# A minibinder for a bacterial CinA C-terminal domain

A cysteine, with two lysines on one side and a third on the other, marked the site we will examine. It lay on a strand of our target, a bacterial CinA C-terminal domain-containing protein.

The target sequence: MNIEMEIGRLLTIKGLTLSIAESCTGGMVCSRITDVSGSSIYFTGGVIAYSNKIKIQMLGVKQEALDTHGAVSAQVAIEMAKGVRERYETNIGLAITGIAGPDGGSLQKPVGLVYLSLKPNTGETICKKCKFIGERKDIRIQSTQMMLEMLLEYLINGS

The starting binder, 65 residues long: MSDAERLREILDELFDYAAARGRAVQIVYRNDDPDYVAPAVDPRILELMTPEQRALYERVKAERR

In silico complex, binder last:
């Protein structure tokens, strides 16, 4: 049983629903989740928030957070997860924001820097700061896989 | 500066050090306050800690249970 199927099994058994906000992954997490037949039972939907405007308008990310921390930051990832959960009225909200490259990196925020966030219905938001290695495709694949692993870990240990 | 704030600074520095070497590393944040660092940390970052830094990490982790 692959990770997507196990996530689906646990979400179904626990009666939990899921929404997802993506940026650099461009819908890859949603794609992996929806590869499972019957995923509409627990997966409500998602948004590809590829611009700051959409992060604000669709997810309620604060302009101040973007100005202070930038779009690729723990603060914005946390706000994206909270926003998508609230907007889609799900138990769990996931968010990914990062720099897949080859452009867009800096010394302070290099290509491969990715923040992943999980907002549960109750309790603390979980956020991971990651640096992935490889080409744009590798970074997007690794980010997607880590998000699924983070969700699975939460469902096994934290829910 | 609190122990949690001090740990956050240490973890940010160790992350930057590891990232400059091209390795994949991670830091776990917990809490709606992004200035608060959750004590669950990638083993690769833990391996970089001095004994004093590790003692701080364990103390903060114990306080958050």
């Amino acid at each position: 049983m692959n990770i997507e199927m196990e996530i689906g099994r646990l979400l179904t058994i626990k009666g939990l629903t899921l929404s997802i906000a993506e940026s650099c992954t461009g819908g890859m997490v949603c794609s992996r989740i929806t590869d499972v037949s019957g995923s509409s039972i627990y997966f409500t939907g998602g948004v590809i928030a590829y611009s700051n405007k959409i992060k604000i308008q669709m997810l309620g990310v604060k302009q101040e957070a973007l100005d202070t921390h930038g779009a690729v930051s723990a603060q914005v990832a946390i706000e994206m997860a909270k926003g998508v959960r609230e907007r889609y009225e799900t138990n769990i909200g996931l968010a990914i924001t990062g720099i897949a490259g080859p452009d867009g990196g800096s010394l302070q925020k290099p290509v491969g820097l990715v923040y992943l966030s999980l907002k549960p219905n109750t309790g603390e938001t979980i956020c991971k700061k990651c640096k992935f290695i490889g080409e744009r495709k590798d970074i997007r694949i690794q980010s997607t896989q880590m998000m699924l692993e983070m969700l699975l870990e939460y469902l096994i240990n934290g829910s | 500066m609190s122990d949690a704030e001090r740990l956050r600074e240490i973890l940010d520095e160790l992350f930057d050090y590891a990232a400059a070497r091209g390795r994949a590393v991670q830091i776990v944040y917990r809490n709606d306050d992004p200035d608060y660092v959750a004590p669950a940390v990638d083993p690769r970052i833990l391996e970089l800690m001095t004994p004093e830094q590790r003692a701080l990490y364990e103390r903060v982790k114990a306080e958050r249970r």

Every structure and binding effect here was computed by a predictive model, and none was measured.

At the start, the binder's first strand ran alongside the target's. Binder residues V25, I27, Y29 and N31 formed backbone hydrogen bonds with target residues K131, K129, C127 and T125, respectively. From the binder's first helix, F15 rested against the target's L113, K129, C130 and K131, while the binder's D32 formed a salt bridge with target K119. Mutations below always refer to the binder, and each candidate was made from, and compared with, the best design so far.

## V28T, N31G and V41A

The first candidate combined V28T, N31G and V41A, and predicted binding strengthened. On the strand, threonine kept valine's packing against target K128 and added a hydrogen bond, plausibly because its hydroxyl suited the lysine. G31 preserved the backbone bond to target T125, and position 41 had no lasting contact. All three were kept.

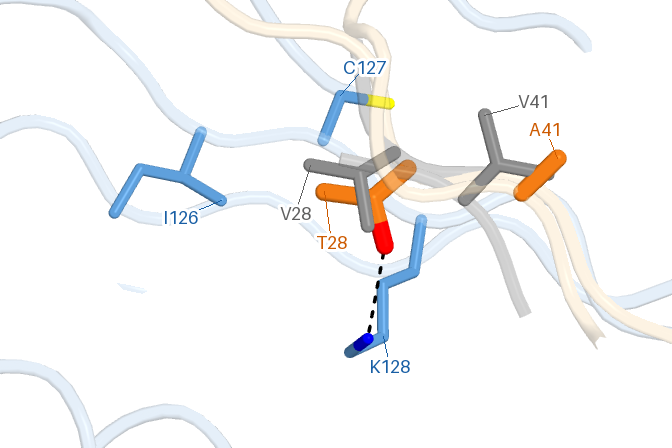
V28T and V41A are shown with target I126, C127 and K128, with old side chains gray, new ones orange and target residues blue. Throughout, dashed lines are the polar contacts of just the one model drawn; the description keeps to bonds found in a majority of the models.

## F15I, A19L and R30K

With F15I, A19L and R30K, predicted binding became far weaker, and the model could not place the binder reliably. Previously, F15 and A19 had both touched target K131, and R30 had met target I126. Isoleucine may have been a poor substitute for the broad ring, or leucine too bulky at 19. The candidate was dropped.

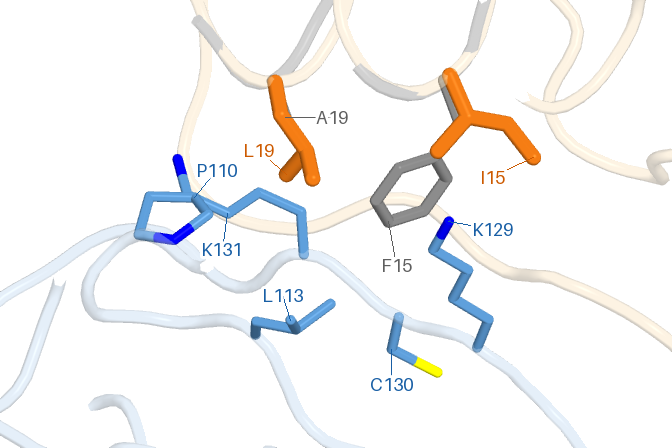
F15I and A19L are laid onto the earlier pose near target L113 and K129 to K131.

## F15N, V25E and Y29M

F15N, V25E and Y29M weakened predicted binding sharply, leaving no trustworthy complex. They removed two rings, including Y29, which had lain against target A74, C127 and K129, and put a charge on the pairing strand. Any of these could have mattered, and none was retained.

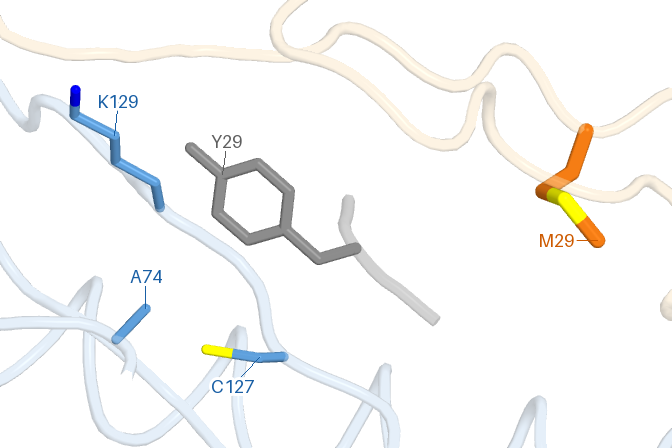
Y29M is overlaid on the earlier pose beside target A74, C127 and K129.

## R23M, Y29R and D32E

Next came R23M, Y29R and D32E, and predicted binding was much weaker. The binder's position became uncertain. R23 had only grazed the target, so suspicion fell on replacing the Y29 ring with a cation near target K129, or lengthening the acid that had paired with target K119. This set was discarded.

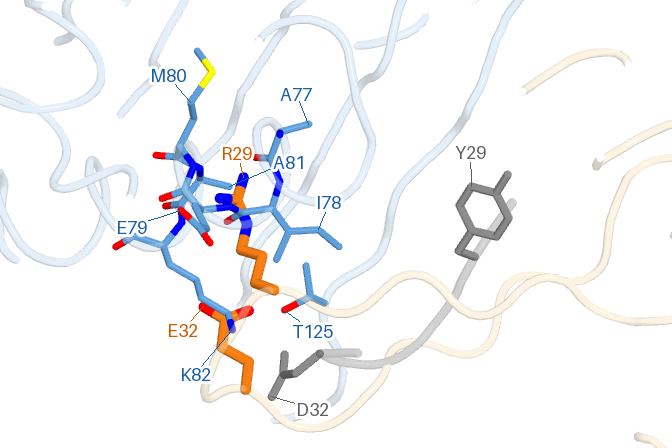
Y29R and D32E are superimposed on the earlier pose with target A77 to K82 and T125.

## A19V, R23H and R30Y

The combination of A19V, R23H and R30Y gave stronger predicted binding. V19 still touched target K131, although the backbone hydrogen bond disappeared, and H23 remained peripheral. Y30 took over arginine's contact with target I126, a reasonable partner for a ring. Shedding two arginines near a lysine-rich strand may also have helped. This became the best design so far, even though binder Y29 lost some packing.

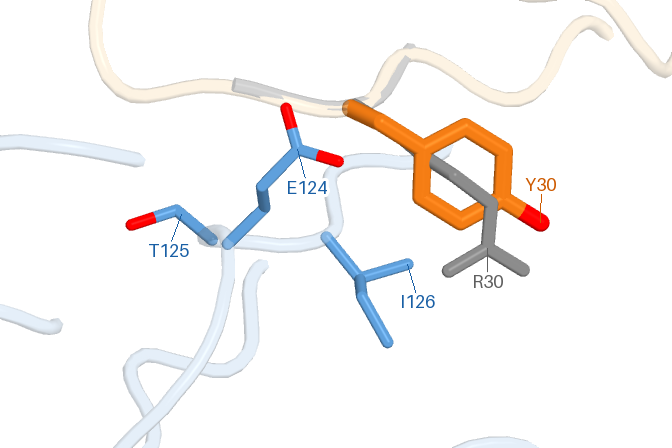
R30Y is shown beside target E124, T125 and I126.

## T28V and D32H

Predicted binding weakened with T28V and D32H. Valine still packed against target K128 but could not hydrogen-bond to it. Histidine merely brushed target K119 and T125, where aspartate had made a salt bridge and a hydrogen bond. Either polar loss could explain the result, and T28 and D32 stayed.

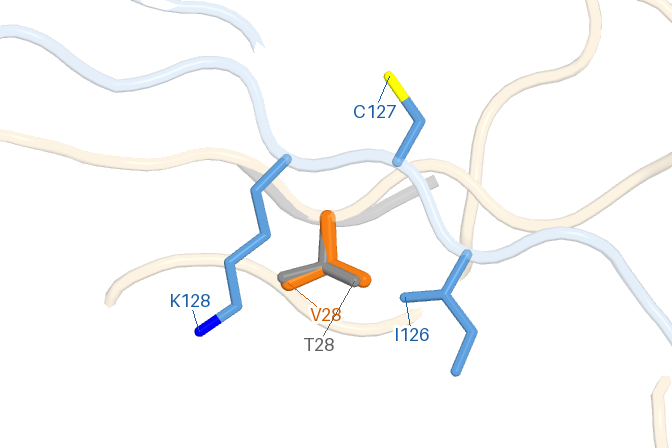
T28V is shown with target I126, C127 and K128.

## Q26E and Y36K

Q26E with Y36K left predicted binding essentially unchanged. On the strand, glutamate kept glutamine's contact with target C130 and added a salt bridge to target K128, while loop position 36 made no persistent contact. The new charge pair brought no evident net benefit, and the candidate was set aside.

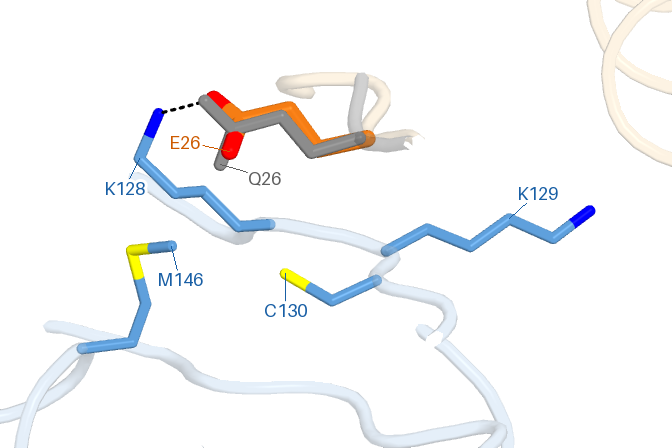
Q26E is shown among target K128, K129, C130 and M146.

## T28I, G31N and P39V

T28I, G31N and P39V produced weaker predicted binding. Like valine, isoleucine touched target K128 without hydrogen-bonding, again suggesting that the hydroxyl was useful. N31 kept the backbone bond to target T125, and position 39 stayed out of the interface. None was carried forward.

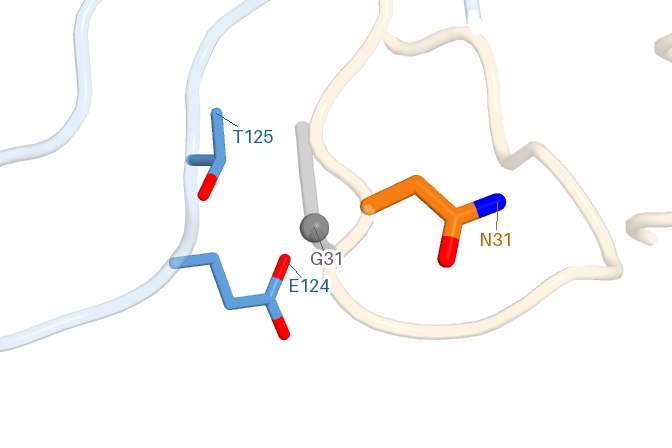
G31N is shown next to target E124 and T125.

## A4P, V37G and M49L

Predicted binding grew stronger with A4P, V37G and M49L. None of these helix and loop positions held a steady target contact before or after, but binder Y29 regained its packing against target A74, C127 and K129. The effect may have been indirect, and all three were adopted.

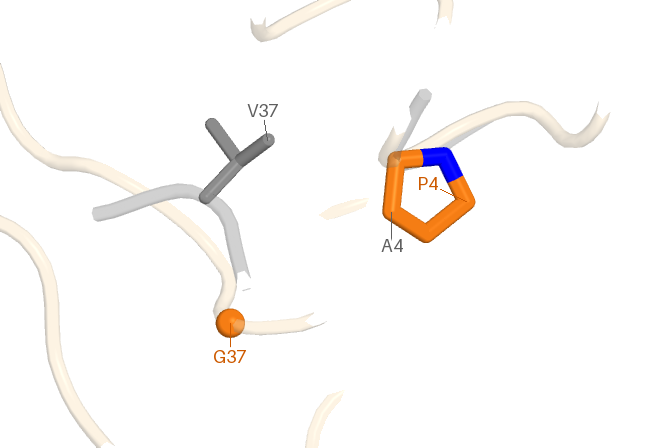
A4P and V37G are shown with no target residue near enough to draw.

## V19P, Q26E, G31N and D32L

Together, V19P, Q26E, G31N and D32L made predicted binding far weaker. No dependable binding arrangement emerged. Proline could have distorted the helix where V19 met target K131, and leucine could not replace aspartate's salt bridge to target K119. The best design so far stood.

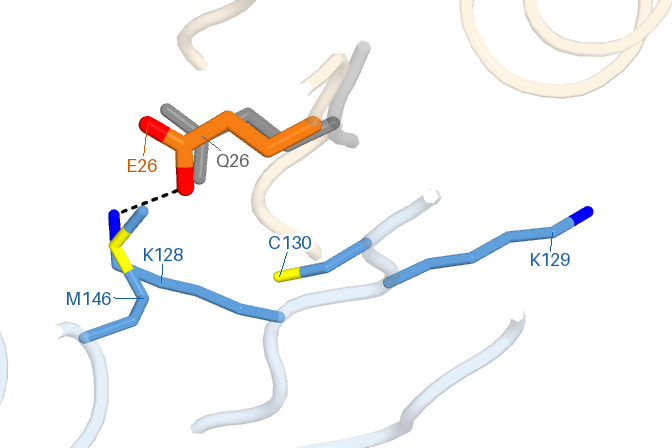
Q26E is shown with target K128, K129, C130 and M146.

## D12N, V25L and D32V

A large drop in predicted binding followed D12N, V25L and D32V. The model no longer settled on a complex. Helix residue D12 had formed a salt bridge with target K129, so this candidate neutralized two lysine partners at once, besides enlarging the strand residue paired with target K131. It was rejected.

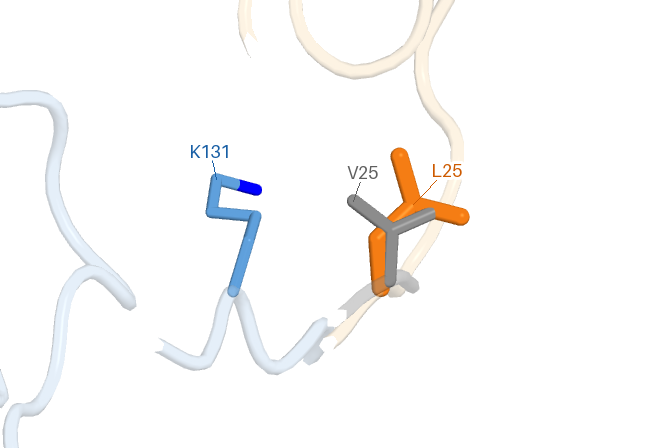
V25L is shown beside target K131.

## D12E, F15R and Y29G

D12E, F15R and Y29G also left predicted binding much weaker, with the binder's placement unresolved. All three original residues had contacted target K129. Glutamate preserved the charge, but both rings vanished, and arginine probably fitted poorly among the lysines. These mutations were abandoned.

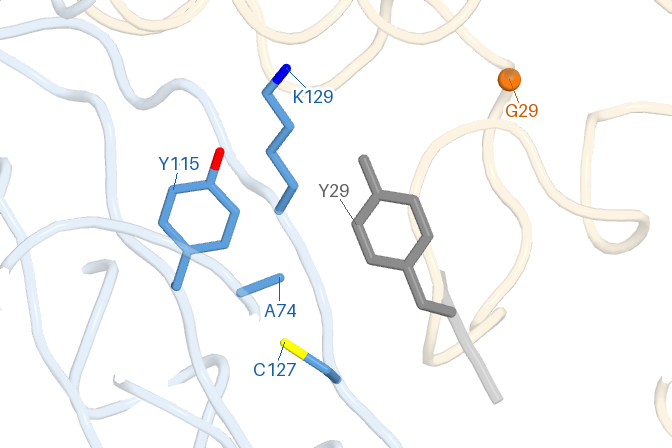
Y29G is laid onto the earlier pose near target A74, Y115, C127 and K129.

## I10V and Y36K

With I10V and Y36K, predicted binding strengthened. Neither the helix position nor the loop position engaged the target consistently, so the contacts offered no explanation. Both were kept.

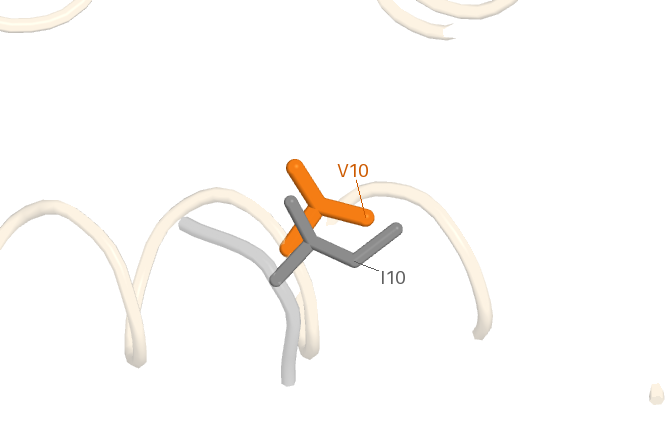
I10V is shown without target residues, none being close enough.

## Q26E, R44I, K61Q and E63A

Stronger predicted binding came from Q26E, R44I, K61Q and E63A. E26 again added a salt bridge to target K128 while still touching C130. The others lay in the binder's later helices without lasting target contacts. Because an earlier candidate with that bridge had made no headway, it could not take sole credit. All four went forward.

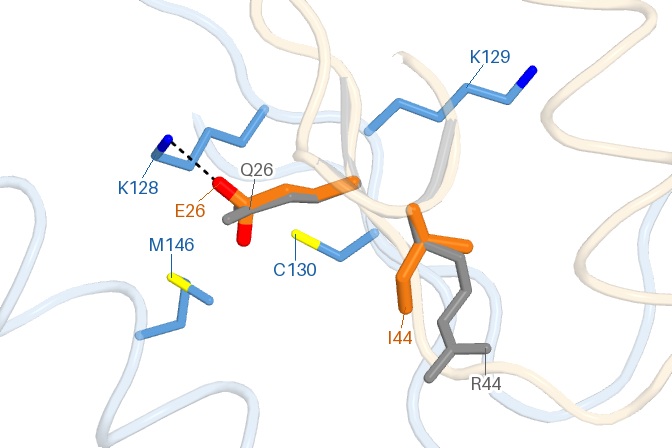
Q26E and R44I are shown with target K128, K129, C130 and M146.

## D35A, P39S and E58D

D35A, P39S and E58D strengthened predicted binding. These positions, in a loop, the second strand and the third helix, had no stable target contacts in either form, leaving the gain unexplained. This became the best design so far.

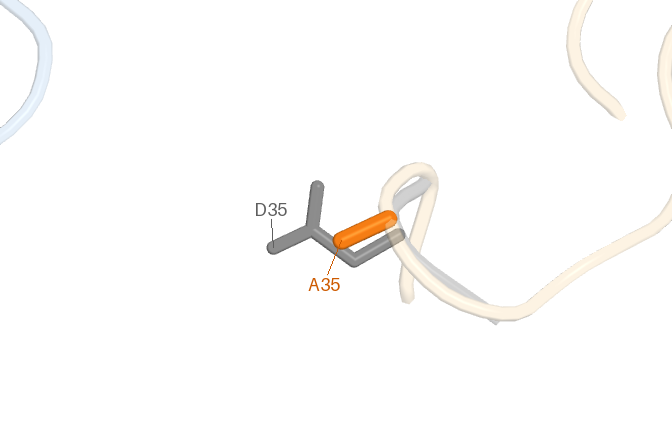
D35A is shown with no target residue within drawing range.

## D12A, F15L, H23F and V25A

After D12A, F15L, H23F and V25A, predicted binding was far weaker. A12 lost the salt bridge to target K129. L15 still touched K129 but no longer reached target L113, C130 or K131, suggesting that leucine covered too little surface. F23 stayed marginal, A25 kept its backbone bond, and binder Y29 lost its packing on target C127. The candidate was not kept.

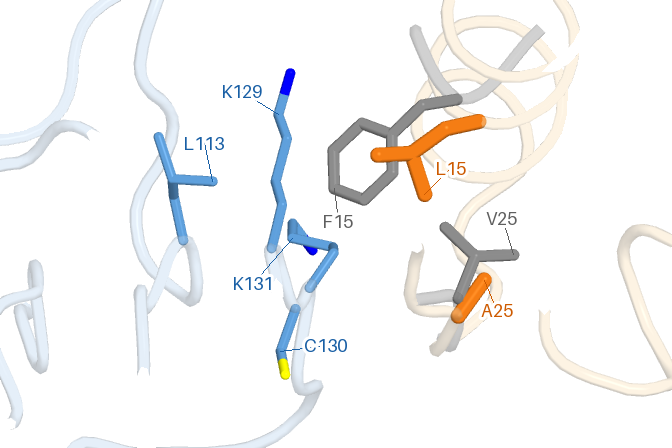
F15L and V25A are shown with target L113, K129, C130 and K131.

## What this target wants

The overall best was the design completed by D35A, P39S and E58D, with a confidently modelled interface and far stronger predicted binding than the start.

Its sequence: MSDPERLREVLDELFDYAVARGHAVEITYYGDDPAKGASAADPIILELLTPEQRALYDRVQAARR

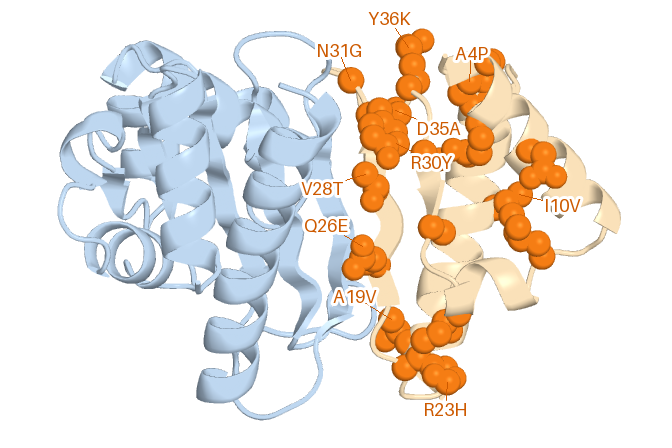
The whole final complex shows the target in pale blue, the binder in pale orange and side chains changed from the start as orange spheres.

The predictions favored a binder strand pairing with target T125 to K131 through the backbones of positions 25, 27, 29 and 31. Around it, they favored rings: F15 against target L113 and K129 to K131, Y29 against A74, C127 and K129, and Y30 against I126. The target's lysines were best met by acids or a hydroxyl, with D12 at K129, D32 at K119, and E26 and T28 at K128. At the edges, binder A24 touched target I133, P34 touched A74 and I78, and R64 paired with E124.

The predictions argued against giving up F15, Y29, either aspartate or the T28 hydroxyl, against replacing V25, and against proline at 19. Because mutations always came in groups, each of these preferences remained an inference.